The starting design is an antibody Fv that sits over a loop of BamE, an outer membrane protein assembly factor from Bacteroidota.

Target sequence: MSYNPNYPFDKEKWLTNKDKRYELSADIIESKMLIGKTKSEIKQLLGDEGNSDNSDYWNYYLGFRSGFAIIDASVLYNEFEDGKAVKIGQRET

Starting design: VH: EVKLDETGGGLVQPGRPMKLSCVASGFDFDEYAMNWVRQSPEKGLEWVAQILPESYDYETYYSDSVKGRFTISRDDSKSSVYLQMNNLRVEDMGIYYCTGLRFIDEYWGQGTSVTVSS VL: DVVMTQTPLSLPVSLGDQASISCRSSQSIVNKNGKINLRWYLQKPGQSPKVLIYKVSNRHSGVPDRFSGSGSGTDFTLKISRVEAEDLGVYFCSQMNDDSATFGGGTKLEIK

Predicted starting complex, target first:
């Protein structure tokens, strides 16, 4: 049975356990907590991942959901329009 | 400069144990999956074992050919990975490489030779 | 177990030729994330293997653009558009699934 937790977002866990962020990402997406936020507000919530302030496409590392070799990283993507987040999702890279 | 330095190989009689060590430098060892891969003329390249970082609970994986006989372990404070090989067989002989893997980063050592003489 | 079968076993070429090396898996190698972690390596005499291509078609850092990888399903190909002396050696493919890795048997690229 695949391990697939969906815990409430917790800023301390997010900042201190980067490899387990995938346990928190579904709550971030489903709650829509980032939608409408500015880039500055998202940095306050999630930290600074080194994404460019000039980019409308940001990624946050989520870790590796499971498995051998740790080669398929998962990311939380954020798309911005007019400086505000309009689309939030998760993908494998 | 990335380095992976394997030691502990040599000549061993069938049925006896041997322990390999690999010391890493030049990268964030505690973030990498660490592997042993062996190479022989008869079987080519064979992945042997893997150990994941502490953040993935040091989970281990073994090829079927070595399960129950070999144990991989790591000591992150020494940037080292080990392979305890028990009940060695002639088919286990070859060059053993230590490798590190994370995302697209993949590092290989130069290998240590294991000869199993019947 | 996933078996990776490479052809040919030996590929004699002249410098400047195009070379093509095939790797075939015995079953699907799509992992639970929907990714194909197929890699190509070059091993020169007395050296350990070095990665050239990852995830089917992506060149690793520093790999010349004369190397290209392609494929889908169970059939994968490495092409070298213009072979140079530094390209000689043994090429391996490998796959990583959800709990193991396996390598092809190798293809020796050598001068005619």
């Amino acid at each position: 049975m695949s391990y697939n937790p969906n815990y409430p977002f917790d800023k301390e866990k997010w900042l201190t356990n980067k490899d387990k962020r995938y346990e928190l990402s579904a709550d971030i997406i489903e709650s829509k907590m980032l939608i409408g936020k500015t880039k500055s507000e998202i940095k306050q919530l999630l930290g600074d991942e080194g994404n460019s302030d000039n980019s409308d496409y940001w990624n946050y590392y989520l870790g590796f959901r499971s498995g051998f070799a740790i080669i398929d990283a998962s990311v939380l993507y954020n798309e911005f329009e007019d400086g505000k987040a309009v689309k939030i999702g998760q993908r494998e890279t | 400069e990335v380095k992976l330095d394997e030691t502990g190989g040599g000549l061993v009689q069938p049925g006896r144990p041997m322990k390999l060590s690999c010391v890493a430098s030049g990268f964030d060892f505690d973030e990498y999956a660490m592997n042993w891969v062996r190479q022989s003329p008869e079987k080519g390249l064979e992945w042997v074992a893997q150990i994941l970082p502490e953040s993935y609970d040091y989970e281990t994986y073994y090829s079927d050919s070595v399960k129950g006989r070999f144990t991989i372990s790591r000591d992150d404070s020494k940037s080292s990975v080990y392979l305890q090989m028990n009940n060695l067989r002639v088919e286990d002989m070859g060059i053993y490489y230590c490798t590190g893997l994370r995302f697209i980063d993949e590092y290989w050592g130069q290998g240590t030779s294991v000869t199993v003489s019947s | 177990d996933v078996v990776m079968t490479q052809t040919p076993l030996s590929l004699p070429v002249s410098l400047g030729d195009q070379a093509s090396i095939s790797c075939r898996s015995s079953q699907s190698i799509v992992n639970k994330n929907g990714k194909i972690n197929l890699r190509w390596y070059l091993q020169k005499p007395g050296q350990s293997p070095k990665v050239l291509i990852y995830k089917v078609s992506n060149r690793h850092s520093g790999v010349p653009d004369r190397f290209s990888g392609s494929g889908s399903g169970t059939d994968f190909t490495l092409k070298i558009s213009r072979v140079e002396a530094e390209d000689l050696g043994v090429y391996f493919c490998s796959q990583m699934n959800d709990d193991s890795a396996t390598f092809g048997g190798g293809t020796k690229l050598e001068i005619k």

Numbering is sequential along each chain. Antibody residues are marked VH or VL, and unmarked residues are the target's. Both chains surround the hydrophobic stretch from Phe68 to Ile71, while VH also reaches Phe64 and Asp19, and VL gathers polar side chains around Asp72. Every structure here, and every verdict on whether a mutation strengthens, weakens or maintains binding, is computed rather than measured.

The first mutant changes VH phenylalanine 103 to glutamine, VL asparagine 33 to tyrosine and VL asparagine 37 to histidine. The phenylalanine rests against Phe64 and Ala73, and both asparagines hydrogen-bond to Asp72. Predicted binding is stronger, and this becomes the working design. VH Gln103 keeps the old contacts, including a backbone hydrogen bond with Ile70. VL Tyr33 trades its hydrogen bond for packing against Arg65, Asp72 and Glu92, while VL His37 both bonds to and leans on Asp72. Fuller coverage of that aspartate may help, but no single mutation can take the credit.

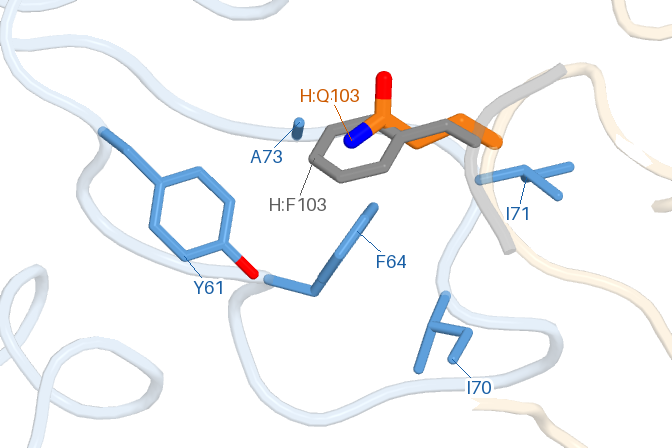
VH phenylalanine 103 (gray) to glutamine (orange), with target residues including Phe64, Ile70 and Ala73 in blue. Dashes in these pictures mark polar contacts in a single prediction; some don't hold up in repeat predictions, and the text doesn't count them.

Next, VH leucine 52 to asparagine is paired with VH glutamine 103 to phenylalanine. The leucine grazes Gly67, Ala69 and Ile70; the glutamine meets Phe64 and Ala73. The pair scores below the working design and is dropped. VH Asn52 bonds to the Gly67 backbone and VH Phe103 additionally reaches Thr93, but VH Ala33 loses Ala69. The new contacts may come at the expense of how the loop is seated.

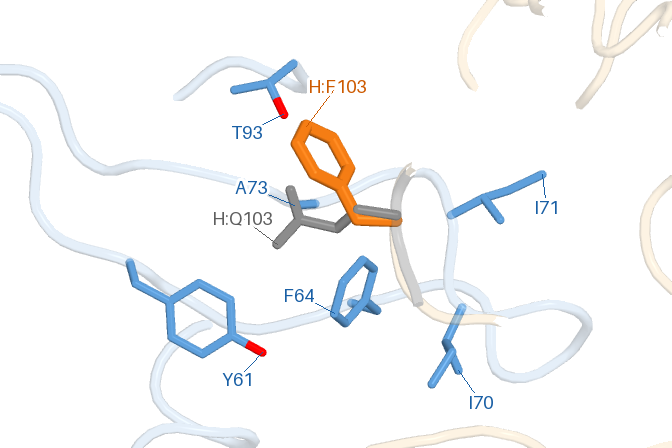
VH glutamine 103 to phenylalanine, near Phe64, Ala73 and Thr93.

VL aspartate 99 to leucine and VL serine 100 to asparagine alter residues that only brush Phe68. The result is a predicted loss, so neither is kept. Both replacements stay at the fringe, and small shifts elsewhere do not clearly explain the decline.

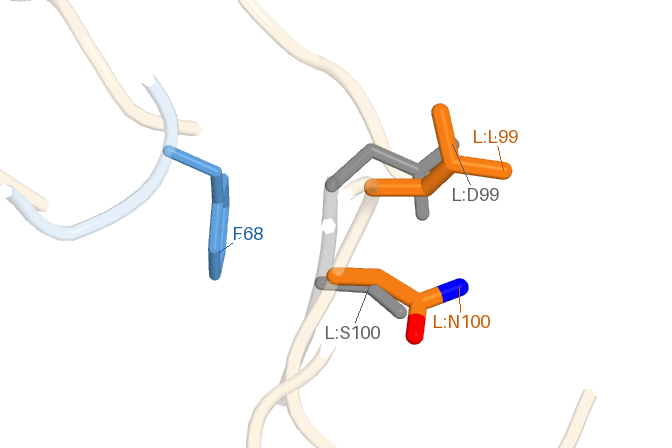
VL aspartate 99 to leucine and VL serine 100 to asparagine, beside Phe68.

Another mutant combines VH glutamine 103 to valine with VL histidine 37 to asparagine. The glutamine touches Phe64 and Ala73, the histidine Ile71 and Asp72. By the model it is less likely to bind, and it is set aside. VH Val103 no longer reaches Ala73. VL Asn37 still hydrogen-bonds to Asp72, but neither it nor VL Tyr33 packs there, suggesting that the shorter side chains fill the site less well.

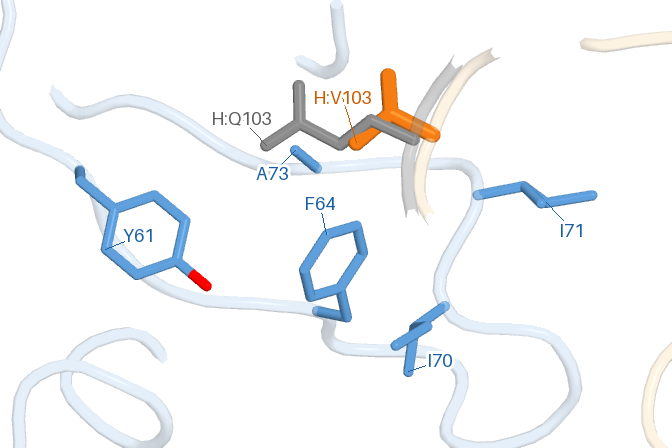
VH glutamine 103 to valine, with Phe64, Ile70 and Ala73.

VH serine 55 to lysine replaces a residue that touches and hydrogen-bonds to Asp19. Predicted binding is weaker, and the serine stays. The lysine forms a salt bridge with Asp19, yet VH Tyr56 loses its hold on that residue and VH Asp57 loses its bridge to Lys20. The long side chain probably disturbs more than its charge repays.

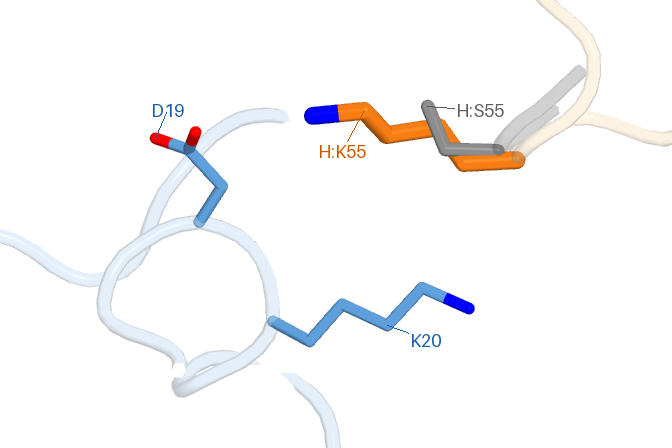
VH serine 55 to lysine near Asp19 and Lys20, with the earlier binder overlaid on the new pose.

VL lysine 55 to threonine changes a residue that hydrogen-bonds to the Thr93 backbone. It is predicted to be tolerated, though it is not adopted. Threonine makes no lasting target contact, so the lysine's bond appears to contribute little.

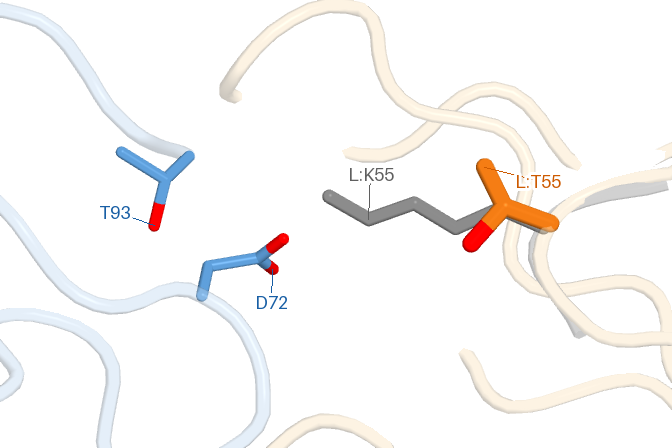
VL lysine 55 to threonine, with Asp72 and Thr93.

VH alanine 33 to valine, VH tyrosine 56 to tryptophan and VH glutamine 103 to arginine come together. The alanine contacts Ala69 and Ile70, the tyrosine Asp19, Phe64 and Ile70, and the glutamine Phe64 and Ala73. This mutant scores far below the working design and is discarded. The model cannot place it reliably, so its contacts are unknown. Each replacement is larger, making crowding around Ile70 a plausible guess.

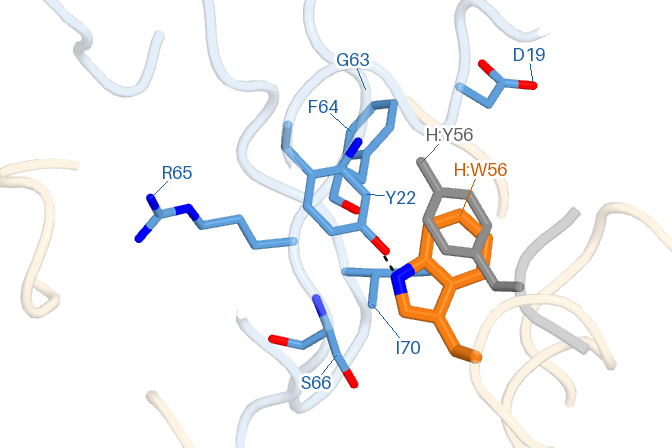
VH tyrosine 56 to tryptophan, with Asp19, Phe64, Ser66 and Ile70.

VL serine 100 to proline acts on a residue in glancing contact with Phe68. It is predicted to be severely damaging and is left behind. Again no dependable bound arrangement emerges. Proline restricts the backbone and lacks an amide hydrogen, so it may distort the loop that presents VL Met96 and VL Ala101 to Phe68.

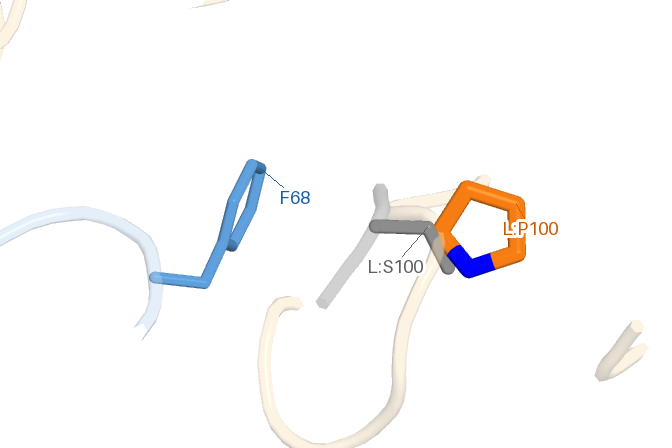
VL serine 100 to proline beside Phe68, with the mutant overlaid on the earlier design's pose.

VH tyrosine 56 to asparagine replaces a residue that lies against Asp19, Phe64 and Ile70 and bonds to the backbones of Asp19 and Phe64. The predicted gain is large, and this mutant becomes the working design. VH Asn56 keeps the Phe64 backbone bond and now touches and hydrogen-bonds to Ser66. Its neighbors rearrange: VH Ser55 exchanges its Asp19 bond for a backbone hydrogen bond to Tyr22, and VH Glu54 takes over the Lys20 salt bridge from VH Asp57. A compact polar side chain seems to let this whole antibody loop settle more favorably.

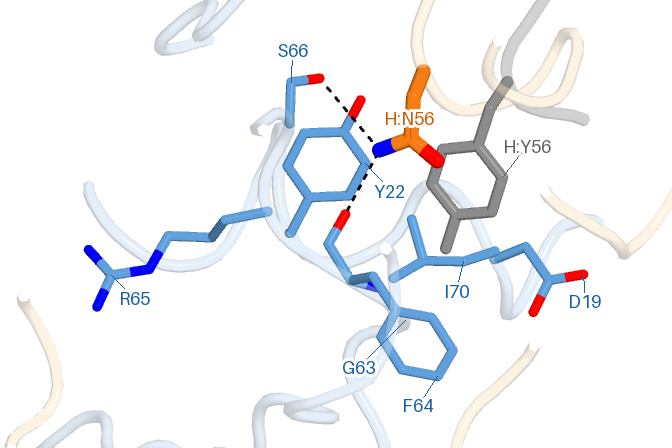
VH tyrosine 56 to asparagine, among Asp19, Tyr22, Phe64 and Ser66.

VH leucine 101 to arginine is then tried with VL histidine 37 to tyrosine. The leucine sits against Ala69 and Ile71, the histidine against Ile71 and Asp72. Predicted binding is much weaker, and the working design stands. VL Tyr37 reproduces the histidine's contacts, but VH Arg101 only skims the hydrophobic loop, and VL Asn31 and VL Tyr33 lose contacts with Asp72. A charge beside nonpolar residues, a bulkier ring beside the aspartate, or both could be responsible.

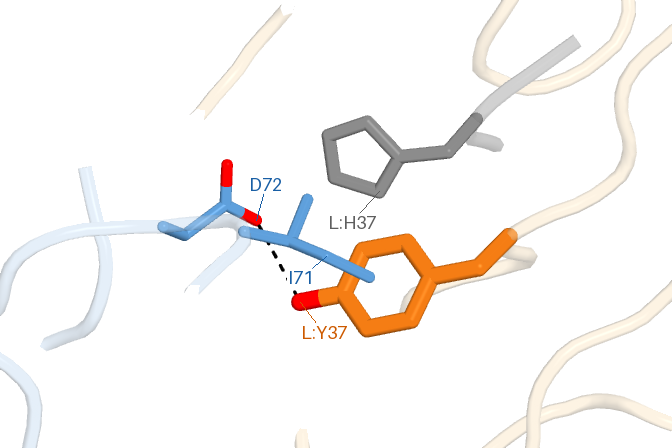
VL histidine 37 to tyrosine, with Ile71 and Asp72.

VH serine 55 to glycine removes the side chain from a residue now touching Asp19 and Lys20. The predicted loss is large, so serine is retained. Glycine hardly reaches either residue, and both the VH Glu54 salt bridge and the VH Asn56 bond to Ser66 disappear. Added flexibility may unsettle the loop; considered alongside lysine, this suggests that a small side chain fits best.

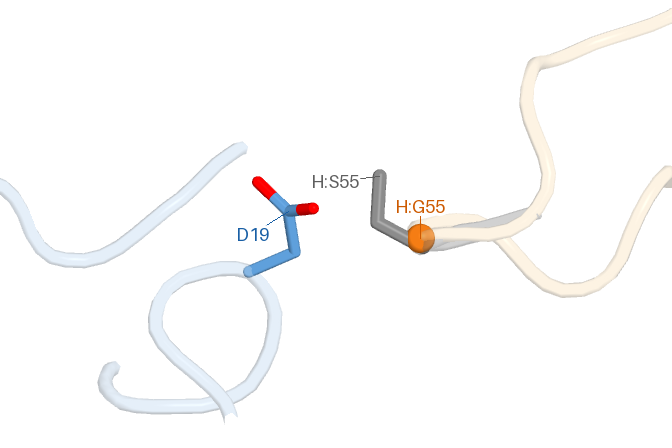
VH serine 55 to glycine near Asp19, with the earlier binder overlaid on the new pose.

VH leucine 52 to asparagine now appears alone, where leucine lightly meets Gly67, Ala69 and Ile70. Predicted binding is essentially unchanged, and leucine remains. Asparagine bonds to the Gly67 backbone and rests against Ile70, but VH Gln50 and VH Tyr61 lose bonds to the same loop's backbone, apparently an even trade. This hints that VH Phe103 drove the earlier paired loss, although the background has since changed.

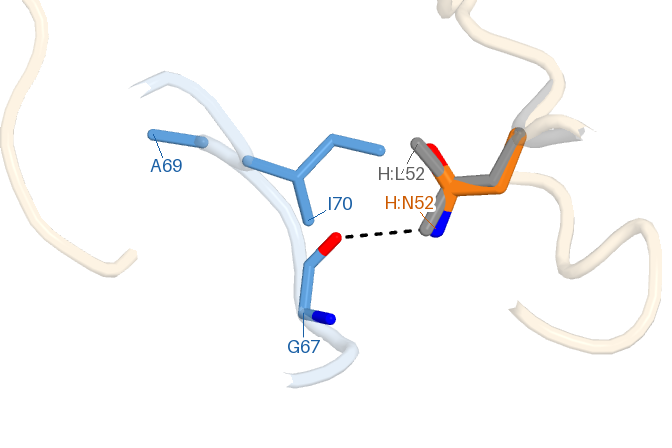
VH leucine 52 to asparagine, with Gly67, Ala69 and Ile70.

VL methionine 96 to isoleucine accompanies VL aspartate 99 to glutamate. The methionine contacts Phe68 and Ile71, while the aspartate lies at the edge of Phe68. The combination is predicted to be advantageous and joins the working design. Both positions keep their contacts, and VH Leu101 loses Ala69, so contacts alone do not explain the gain. The more rigid isoleucine might fit better, but its effect is not isolated.

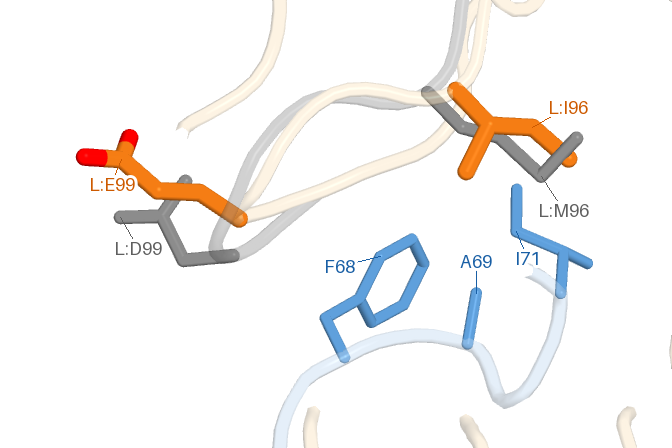
VL methionine 96 to isoleucine and VL aspartate 99 to glutamate, near Phe68, Ala69 and Ile71.

The next mutant carries VH leucine 101 to phenylalanine, VL tyrosine 33 to alanine and VL histidine 37 to valine. The leucine touches Ile71, the tyrosine Asp72 and Glu92, and the histidine Ile71 and Asp72. By the model it is far less likely to bind, and it is rejected. VH Phe101 adds Ile70, but both mutated VL positions let go of Asp72. VL Lys35 and VL Lys55 form salt bridges to it instead, which seemingly cannot make up for the lost packing and hydrogen bond, though the larger VH ring may also cost something.

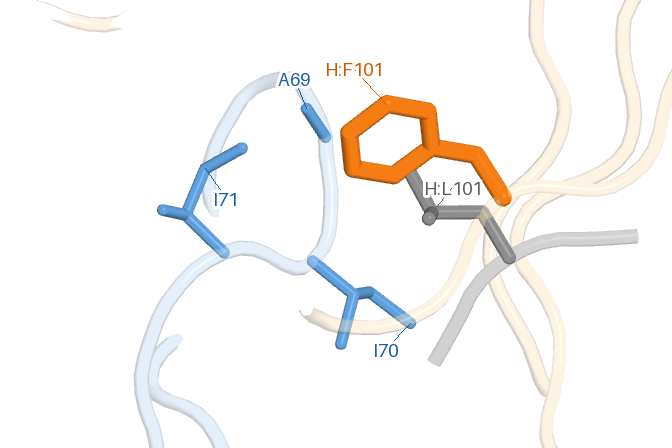
VH leucine 101 to phenylalanine, with Ala69, Ile70 and Ile71.

VH aspartate 28 to threonine changes a residue with no persistent target contact. It scores about level with the working design and is not carried forward. Threonine also stays clear of the target, which probably explains the indifference.

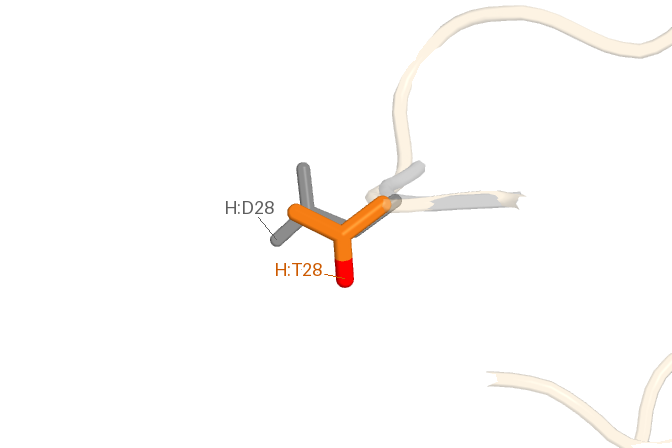
VH aspartate 28 to threonine, with no target residue near enough to draw.

The best design overall carries VH Asn56 and VH Gln103 with VL Tyr33, VL His37, VL Ile96 and VL Glu99. Its predicted binding is far stronger than the starting design's, and its interface is modelled with confidence.

Final design: VH: EVKLDETGGGLVQPGRPMKLSCVASGFDFDEYAMNWVRQSPEKGLEWVAQILPESNDYETYYSDSVKGRFTISRDDSKSSVYLQMNNLRVEDMGIYYCTGLRQIDEYWGQGTSVTVSS VL: DVVMTQTPLSLPVSLGDQASISCRSSQSIVNKYGKIHLRWYLQKPGQSPKVLIYKVSNRHSGVPDRFSGSGSGTDFTLKISRVEAEDLGVYFCSQINDESATFGGGTKLEIK

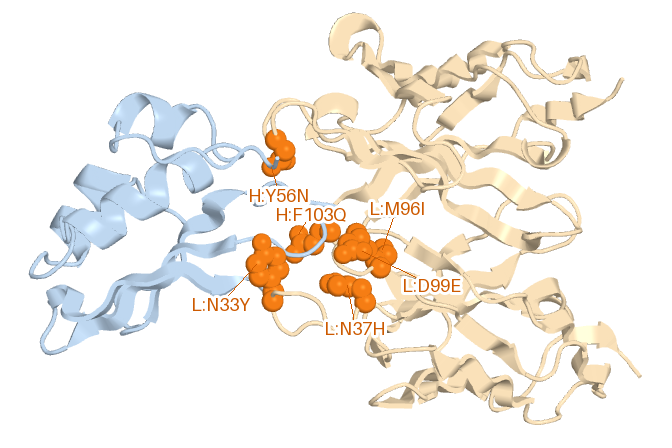
The final complex, with the target pale blue, the binder pale orange and side chains that differ from the start as orange spheres.

For this target, the predictions favor a largely nonpolar cradle for the loop: VH Trp47, VH Tyr61 and VL Ile96 around Phe68, VH Ala33 and VH Pro53 at Ile70, and VH Leu101 at Ile71. Glutamine suits VH 103, whose backbone pairs with Ile70. Around Asp72, they favor packing and hydrogen bonding from VL Asn31, VL Tyr33 and VL His37 over added salt bridges. The clearest individual preferences are for small polar residues, serine at VH 55 and asparagine at VH 56, facing Asp19, Tyr22 and Ser66. They argue against lysine or glycine at VH 55 and proline at VL 100 and, less certainly because the mutations came in groups, against extra bulk around Ile70 or a large or charged residue at VH 101.